User: What surface does this nanobody cover on its target, a DUF2835 domain-containing protein from Alteromonadaceae?

Target: MQTFYFTLSLKYELCERLYIPGTNTVVMRADNGKRIQLPVRNLRPHVSPIGIKGRFRLIIDDNNKIKSFEKIA

Starting nanobody: EVQLVESGGGVVQPGGSLRLSCAASGFISDYYIMYWYRQAAGIERELIASILGDGPTRYVDSVKGRFTISRDNSENTMYLQMNSLRAEDTGLYYCAAGRLFRLANEPDKEYWGQGTLVTVSS

A model of the two together, with the target as the first chain:
């Protein structure tokens, strides 16, 4: 199990790009500076009228399968 | 298109303080994270602090409480205030800027400074 943390402050207009046809994955920088590729389906539930704001925790297993991606603050 | 230039490094005694500056020559959007990294001899470069826009900051445990990152967007400059310096803080300090977020098919642009040397010795 590996854990990564993200501090996000994405305005709503940027989040609209998650819905562009053919868009499957994004690359985000974790708090430790590593670039992590995630499916857009893991981000879309967190879109609100103010965009995506908060701190998020990603948990992946030893096979790089996503176990969870959830807002923690 | 963007250049980052560090300054403020020098020689200081243990327990002392230094303030590093990172001046940017060009526009860095609010969707970029700015970072301070340091590199001691024979060790991989390590991320020590980051700031997103003018808001959230993060620090590694080894500098938490001693170092403070800040950004003055009107002067296009990021700072690192380093207090209670230790010999283990000796190294070359780099500022960097990169995208917080991008679609996978977009270019990954990063900007790096040349580094400023900090030496902590008695």
């Amino acid at each position: 199990m590996q854990t990564f943390y993200f501090t996000l402050s994405l305005k709503y207009e940027l989040c609209e790009r998650l819905y562009i046809p053919g868009t499957n994955t994004v690359v985000m920088r974790a708090d430790n500076g590593k670039r992590i590729q995630l499916p857009v389906r893991n981000l879309r539930p967190h879109v609100s009228p103010i965009g995506i704001k908060g701190r998020f925790r990603l948990i992946i297993d030893d096979n790089n399968k996503i176990k969870s991606f959830e807002k923690i603050a | 298109e963007v250049q980052l230039v560090e300054s403020g490094g020098g020689v200081v005694q243990p327990g002392g303080s230094l303030r590093l500056s990172c001046a940017a020559s060009g526009f860095i959007s609010d969707y970029y994270i700015m970072y301070w990294y340091r590199q001691a001899a024979g060790i991989e470069r390590e991320l020590i602090a980051s700031i997103l826009g003018d808001g959230p900051t993060r620090y590694v445990d080894s500098v938490k409480g001693r170092f403070t990152i800040s950004r003055d967007n009107s002067e296009n400059t990021m700072y690192l205030q380093m207090n209670s310096l230790r010999a283990e803080d000796t190294g070359l300090y780099y500022c960097a800027a990169g995208r917080l977020f991008r679609l996978a098919n977009e270019p990954d642009k990063e900007y790096w400074g040349q580094g400023t040397l900090v030496t902590v010795s008695s």

Reply: It covers several strands and a neighbouring helix, where hydrophobic side chains lie among arginines. CDR3 pairs its backbone with target T25, V27 and R29, while CDR2 sits near target T7 and S9. All structures here are predicted, and every binding outcome is computed from them rather than measured.

User: What does Y31D+F101L do? In CDR1, Y31 touches target L14, and in CDR3, F101 contacts target L10, L14, L18, V26 and M28.

Reply: Computed binding goes up, and this mutant becomes the parent, the design on which further mutations are made. Binder D31 still touches target L14, L101 keeps target L10, V26 and M28, and binder D54 gains a hydrogen bond to target S9. Leucine may fit the hydrophobic patch more comfortably, though either mutation could be responsible.

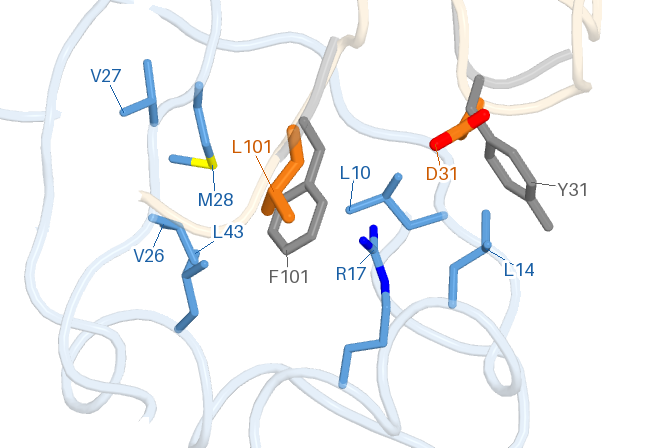
Y31D+F101L near target L10, L14, V26 and M28, with old side chains gray, new ones orange and target residues blue. Here and below, any dashes link polar atoms that lie close in one sampled model; the text goes by what most predictions agree on, which may be fewer bonds.

User: And D31W+R102L? Binder D31 touches target L14, while R102 in CDR3 lies against target V27 and pairs with its backbone.

Reply: This mutant is predicted to bind far worse. It has no reliable placement, so its contacts are unknown. Tryptophan may be too bulky beside the helix.

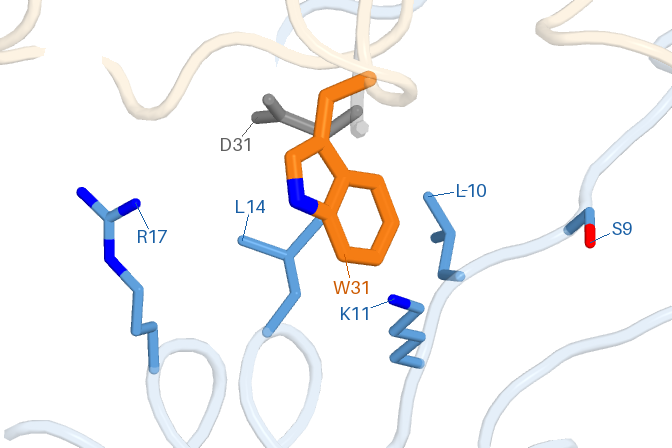
D31W beside target K11 and L14.

User: What about R58E+E106W? R58 in CDR2 hydrogen-bonds to target T7 and forms a salt bridge with target D31, near R55. E106 in CDR3 pairs with target R17.

Reply: Computed binding goes down sharply, leaving no dependable model of the complex. Removing both salt bridges is a plausible cause.

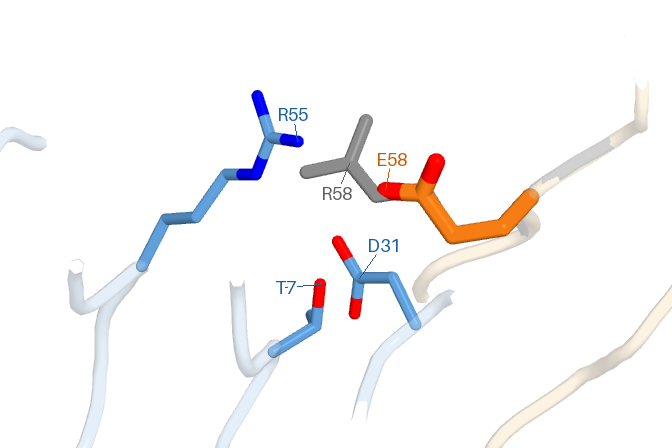
R58E overlaid on the parent's pose, near target T7, D31 and R55.

User: How does R102S+A104P fare? These CDR3 residues touch target V27 and T25, respectively, and make backbone hydrogen bonds to them.

Reply: Computed binding is about unchanged, so the parent stays. S102 keeps the backbone bond without the packing, while P104, lacking an amide hydrogen, keeps only the packing. A new salt bridge from binder D108 to target R29 may offset the losses.

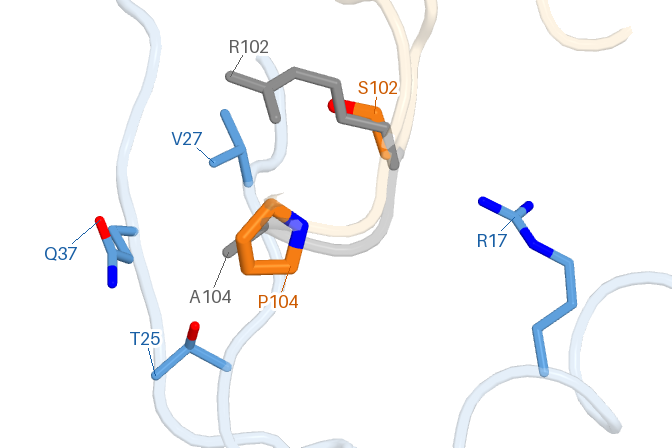
R102S+A104P beside target T25 and V27.

User: What if the mutations are R102L+E110Q? R102 lies along target V27, and E110 in CDR3 forms salt bridges with target R29 and R35.

Reply: The mutant is predicted to bind worse. L102 retains the backbone bond, and Q110 hydrogen-bonds to target R29, but both bridges disappear, as do binder Y35's contacts with that arginine. Since serine is tolerated at 102 alongside P104, I suspect the lost negative charge.

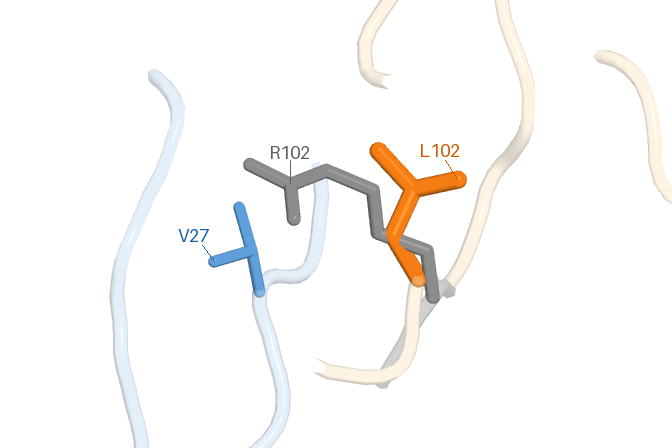
R102L next to target V27.

User: And L100R+L101F in CDR3? L100 touches target L8 and L10 and pairs with the backbone of R29. L101 contacts target L10, V26 and M28.

Reply: Computed binding goes down. R100 keeps the backbone pairing and bonds to target T7's backbone, but loses L10. F101 adds target L14, L18 and L43. A charge beside hydrophobic residues, or crowding by the ring, may outweigh those additions.

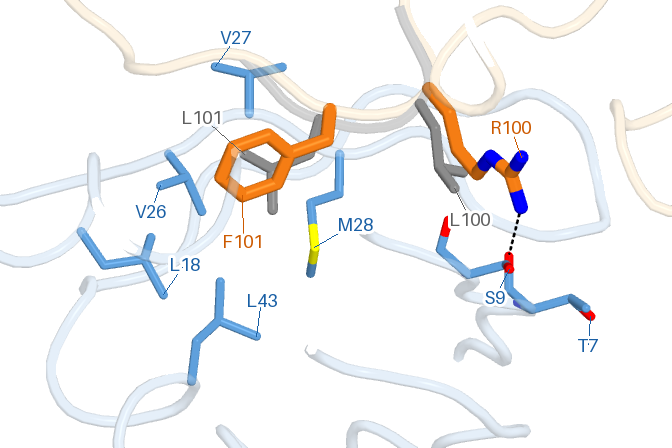
L100R+L101F among target T7, L18, M28 and L43.

User: What happens with I33T+L101F? I33 in CDR1 only grazes target R29, and L101 sits against target L10, V26 and M28.

Reply: It is predicted to bind worse. T33 makes no lasting contact, F101 also reaches target L18 and L43, and binder D31 leaves target L14. This fits a preference for leucine at 101, although no mutant changes that position alone.

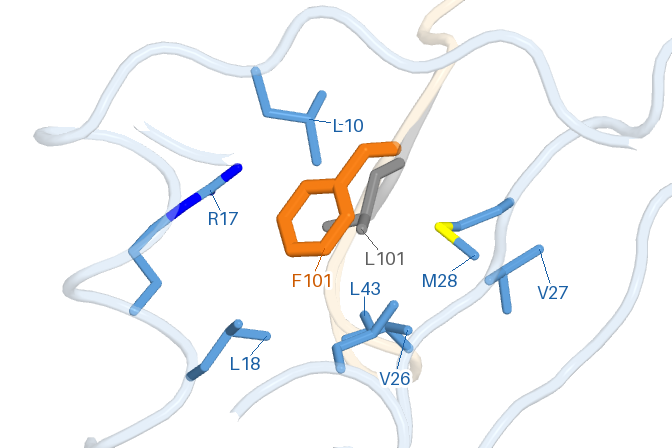
L101F amid target L10, L18, V26, M28 and L43.

User: How about L52Y+E106D? L52 in CDR2 rests on target T7 and S9, and E106 pairs with target R17.

Reply: Here computed binding goes down. The shorter D106 preserves the salt bridge, but Y52 has no stable contact, and framework L47 loses target N32. Tyrosine may fit this strand less well than leucine.

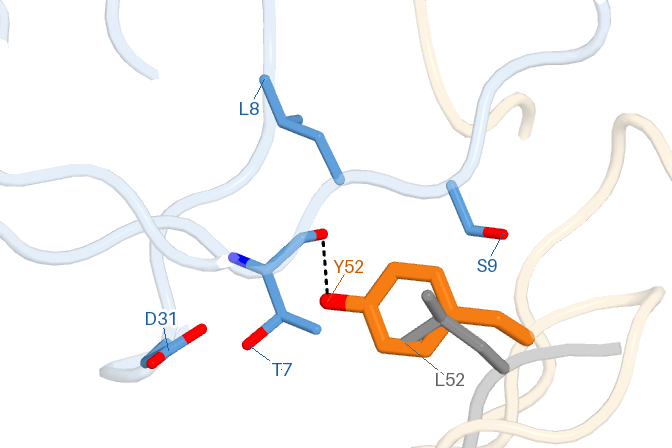
L52Y near target T7, L8 and S9.

User: What does D30N+E106Y do? D30 in CDR1 forms a salt bridge with target K11, as E106 does with target R17.

Reply: The nanobody is predicted to bind far worse, and its position becomes uncertain. Both replacements are neutral, so weaker attraction to these basic residues is a likely reason.

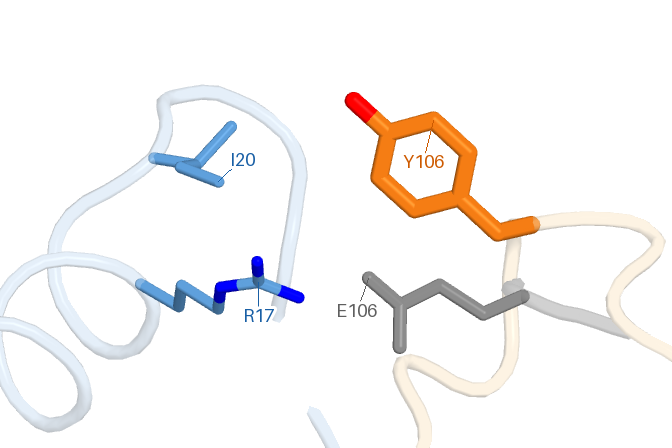
E106Y beside target R17 and I20.

User: And L101P+L103F? L101 contacts target L10, V26 and M28, while L103, also in CDR3, touches target R17 and T23.

Reply: Computed binding goes down steeply, with no trustworthy pose. Proline could distort the stretch that pairs with the target strand, and phenylalanine could crowd its neighbours.

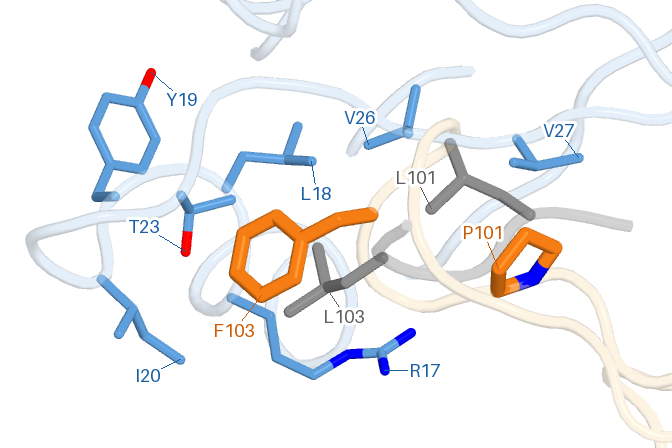
L101P+L103F superimposed on the parent's pose, near target R17, T23 and V26.

User: What about R99H+L103Y? R99 in CDR3 is close to the like-charged target R17, and L103 leans on target R17 and T23.

Reply: This pair is predicted to bind much worse, and no clear binding mode emerges. Any relief of repulsion is apparently insufficient. Both mutants with a ring at 103 fare badly, suggesting limited room, though each carries another mutation.

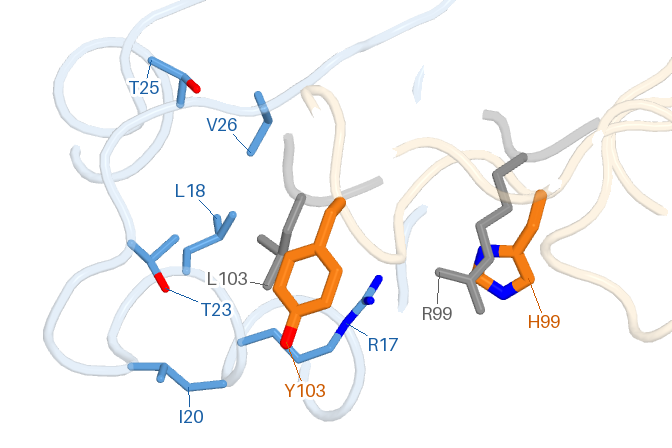
R99H+L103Y placed on the parent's pose, beside target R17 and T23.

User: How does E106A+E110W turn out? E106 pairs with target R17, and E110 with target R29 and R35.

Reply: Computed binding goes down a long way, and the complex cannot be modelled with confidence. Neither replacement can form a salt bridge, which probably loosens CDR3's hold on the arginines.

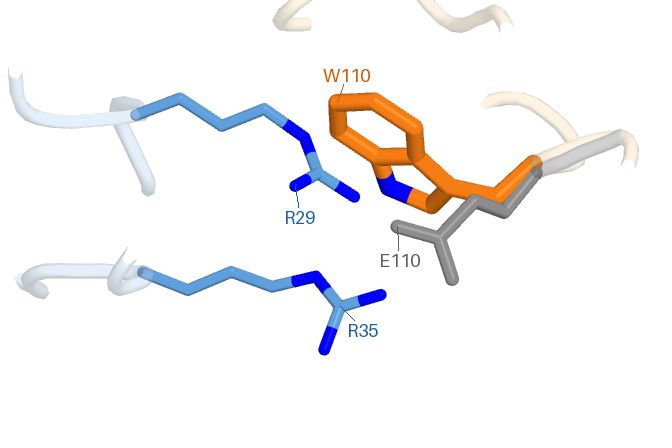
E110W overlaid on the parent's pose, near target R29 and R35.

User: And G98R+A104Y in CDR3? G98 just brushes target R29, while A104 touches target T25 and bonds to its backbone.

Reply: The result is predicted to bind far worse, without a settled pose. Both mutations add bulk where the parent is small, and R98 might also repel target R29.

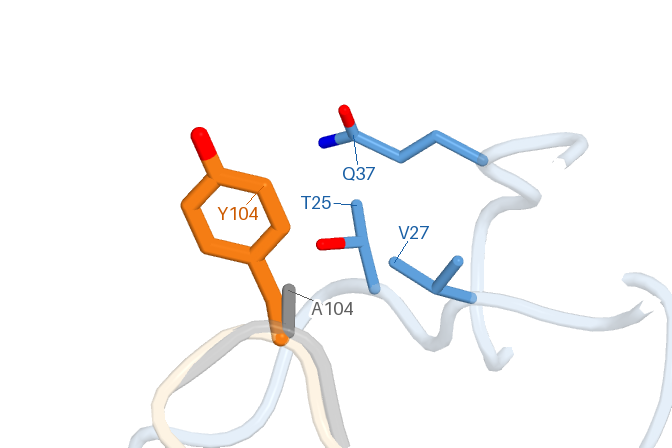
A104Y near target T25, V27 and Q37.

User: What comes of G98T+R99G? G98 is marginally in contact with target R29, and R99 sits near target R17.

Reply: Computed binding goes down greatly, and there are no reliable contacts to explain why. Shifting the glycine by one position may change the shape of CDR3.

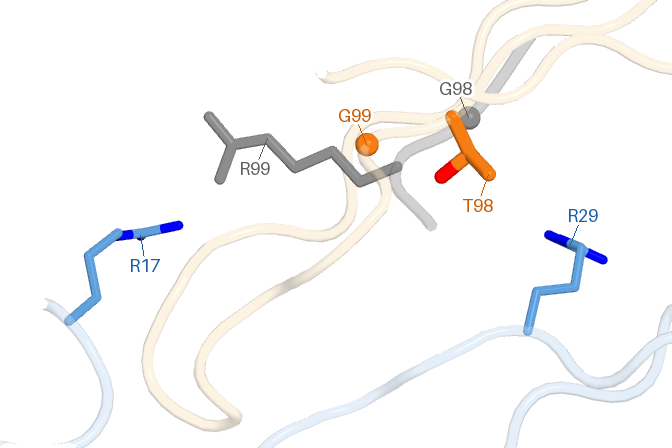
G98T+R99G with target R17 and R29.

User: What about L101I+R102E? L101 meets target L10, V26 and M28, and R102 runs along target V27.

Reply: That mutant is predicted to bind much worse, with its placement unresolved. Isoleucine branches closer to the backbone and may fit the patch poorly, but the charge reversal could also matter.

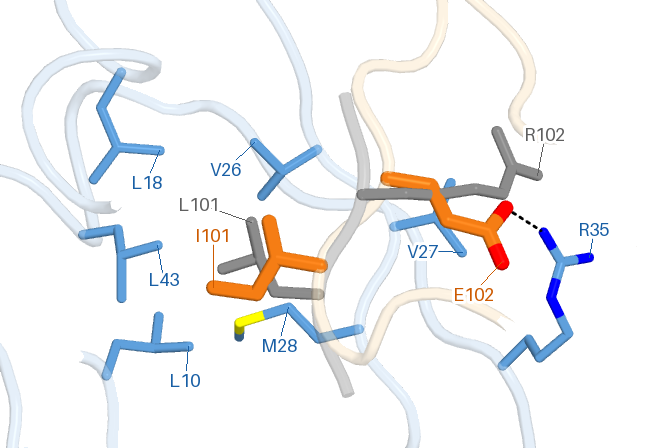
L101I+R102E among target L10, V26, V27 and M28.

User: And Y35D+L100M? Y35 in CDR1 lies against target R29 and hydrogen-bonds to it. L100 touches target L8 and L10 and pairs with R29's backbone.

Reply: Computed binding goes up, making this the new parent. D35 forms a salt bridge with target R29, while M100 keeps leucine's contacts and adds target S9. Binder I33 and S50 also engage target R29, although E110 loses its bridge there and R58 loses its hydrogen bond to target T7. Charge pairing and methionine's flexible reach may both help, but their effects cannot be separated.

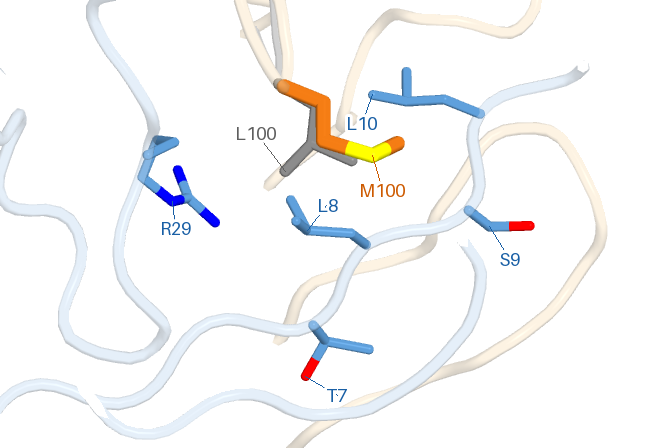
L100M beside target L8, S9, L10 and R29.

User: Which design is best overall?

Reply: The one carrying Y31D+Y35D+L100M+F101L. It is predicted to bind far better than the starting nanobody, with moderate confidence in the modelled interface.

Its sequence: EVQLVESGGGVVQPGGSLRLSCAASGFISDDYIMDWYRQAAGIERELIASILGDGPTRYVDSVKGRFTISRDNSENTMYLQMNSLRAEDTGLYYCAAGRMLRLANEPDKEYWGQGTLVTVSS

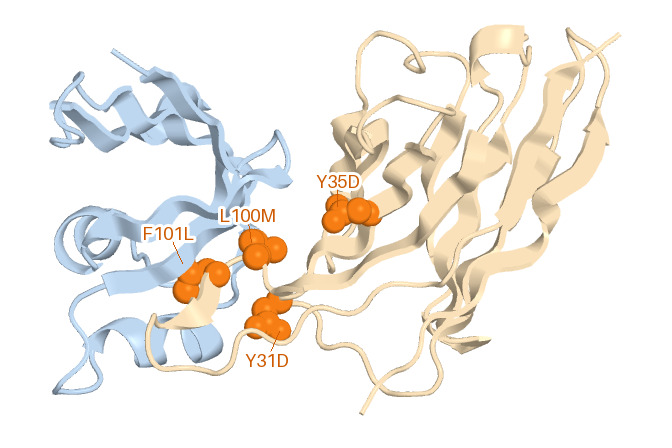
The final complex, with the target pale blue, the binder pale orange and side chains that differ from the start as orange spheres.

User: What does this target want from a binder?

Reply: The predictions favor a CDR3 whose backbone at 100, 102 and 104 pairs with target R29, V27 and T25, though the bond at 104 appears dispensable. Along it they favor nonaromatic hydrophobic side chains: methionine at 100 against target L8 to L10, leucine at 101 against target L10, V26 and M28, and leucine at 103 against target R17 and T23. Leucine also appears to suit CDR2 position 52, beside target T7.

Around that core they favor complementary charges: binder D30, D35, D54, E106 and E110 face target K11, R29, K53, R17 and R35, respectively, and binder R58 faces target D31.

Because the mutations come in pairs, the cautions are inferences. The predictions argue against removing those charges, replacing glycine at 98, putting arginine at 100 or proline or isoleucine at 101, and placing aromatic rings at binder positions 31, 52, 101, 103 or 104.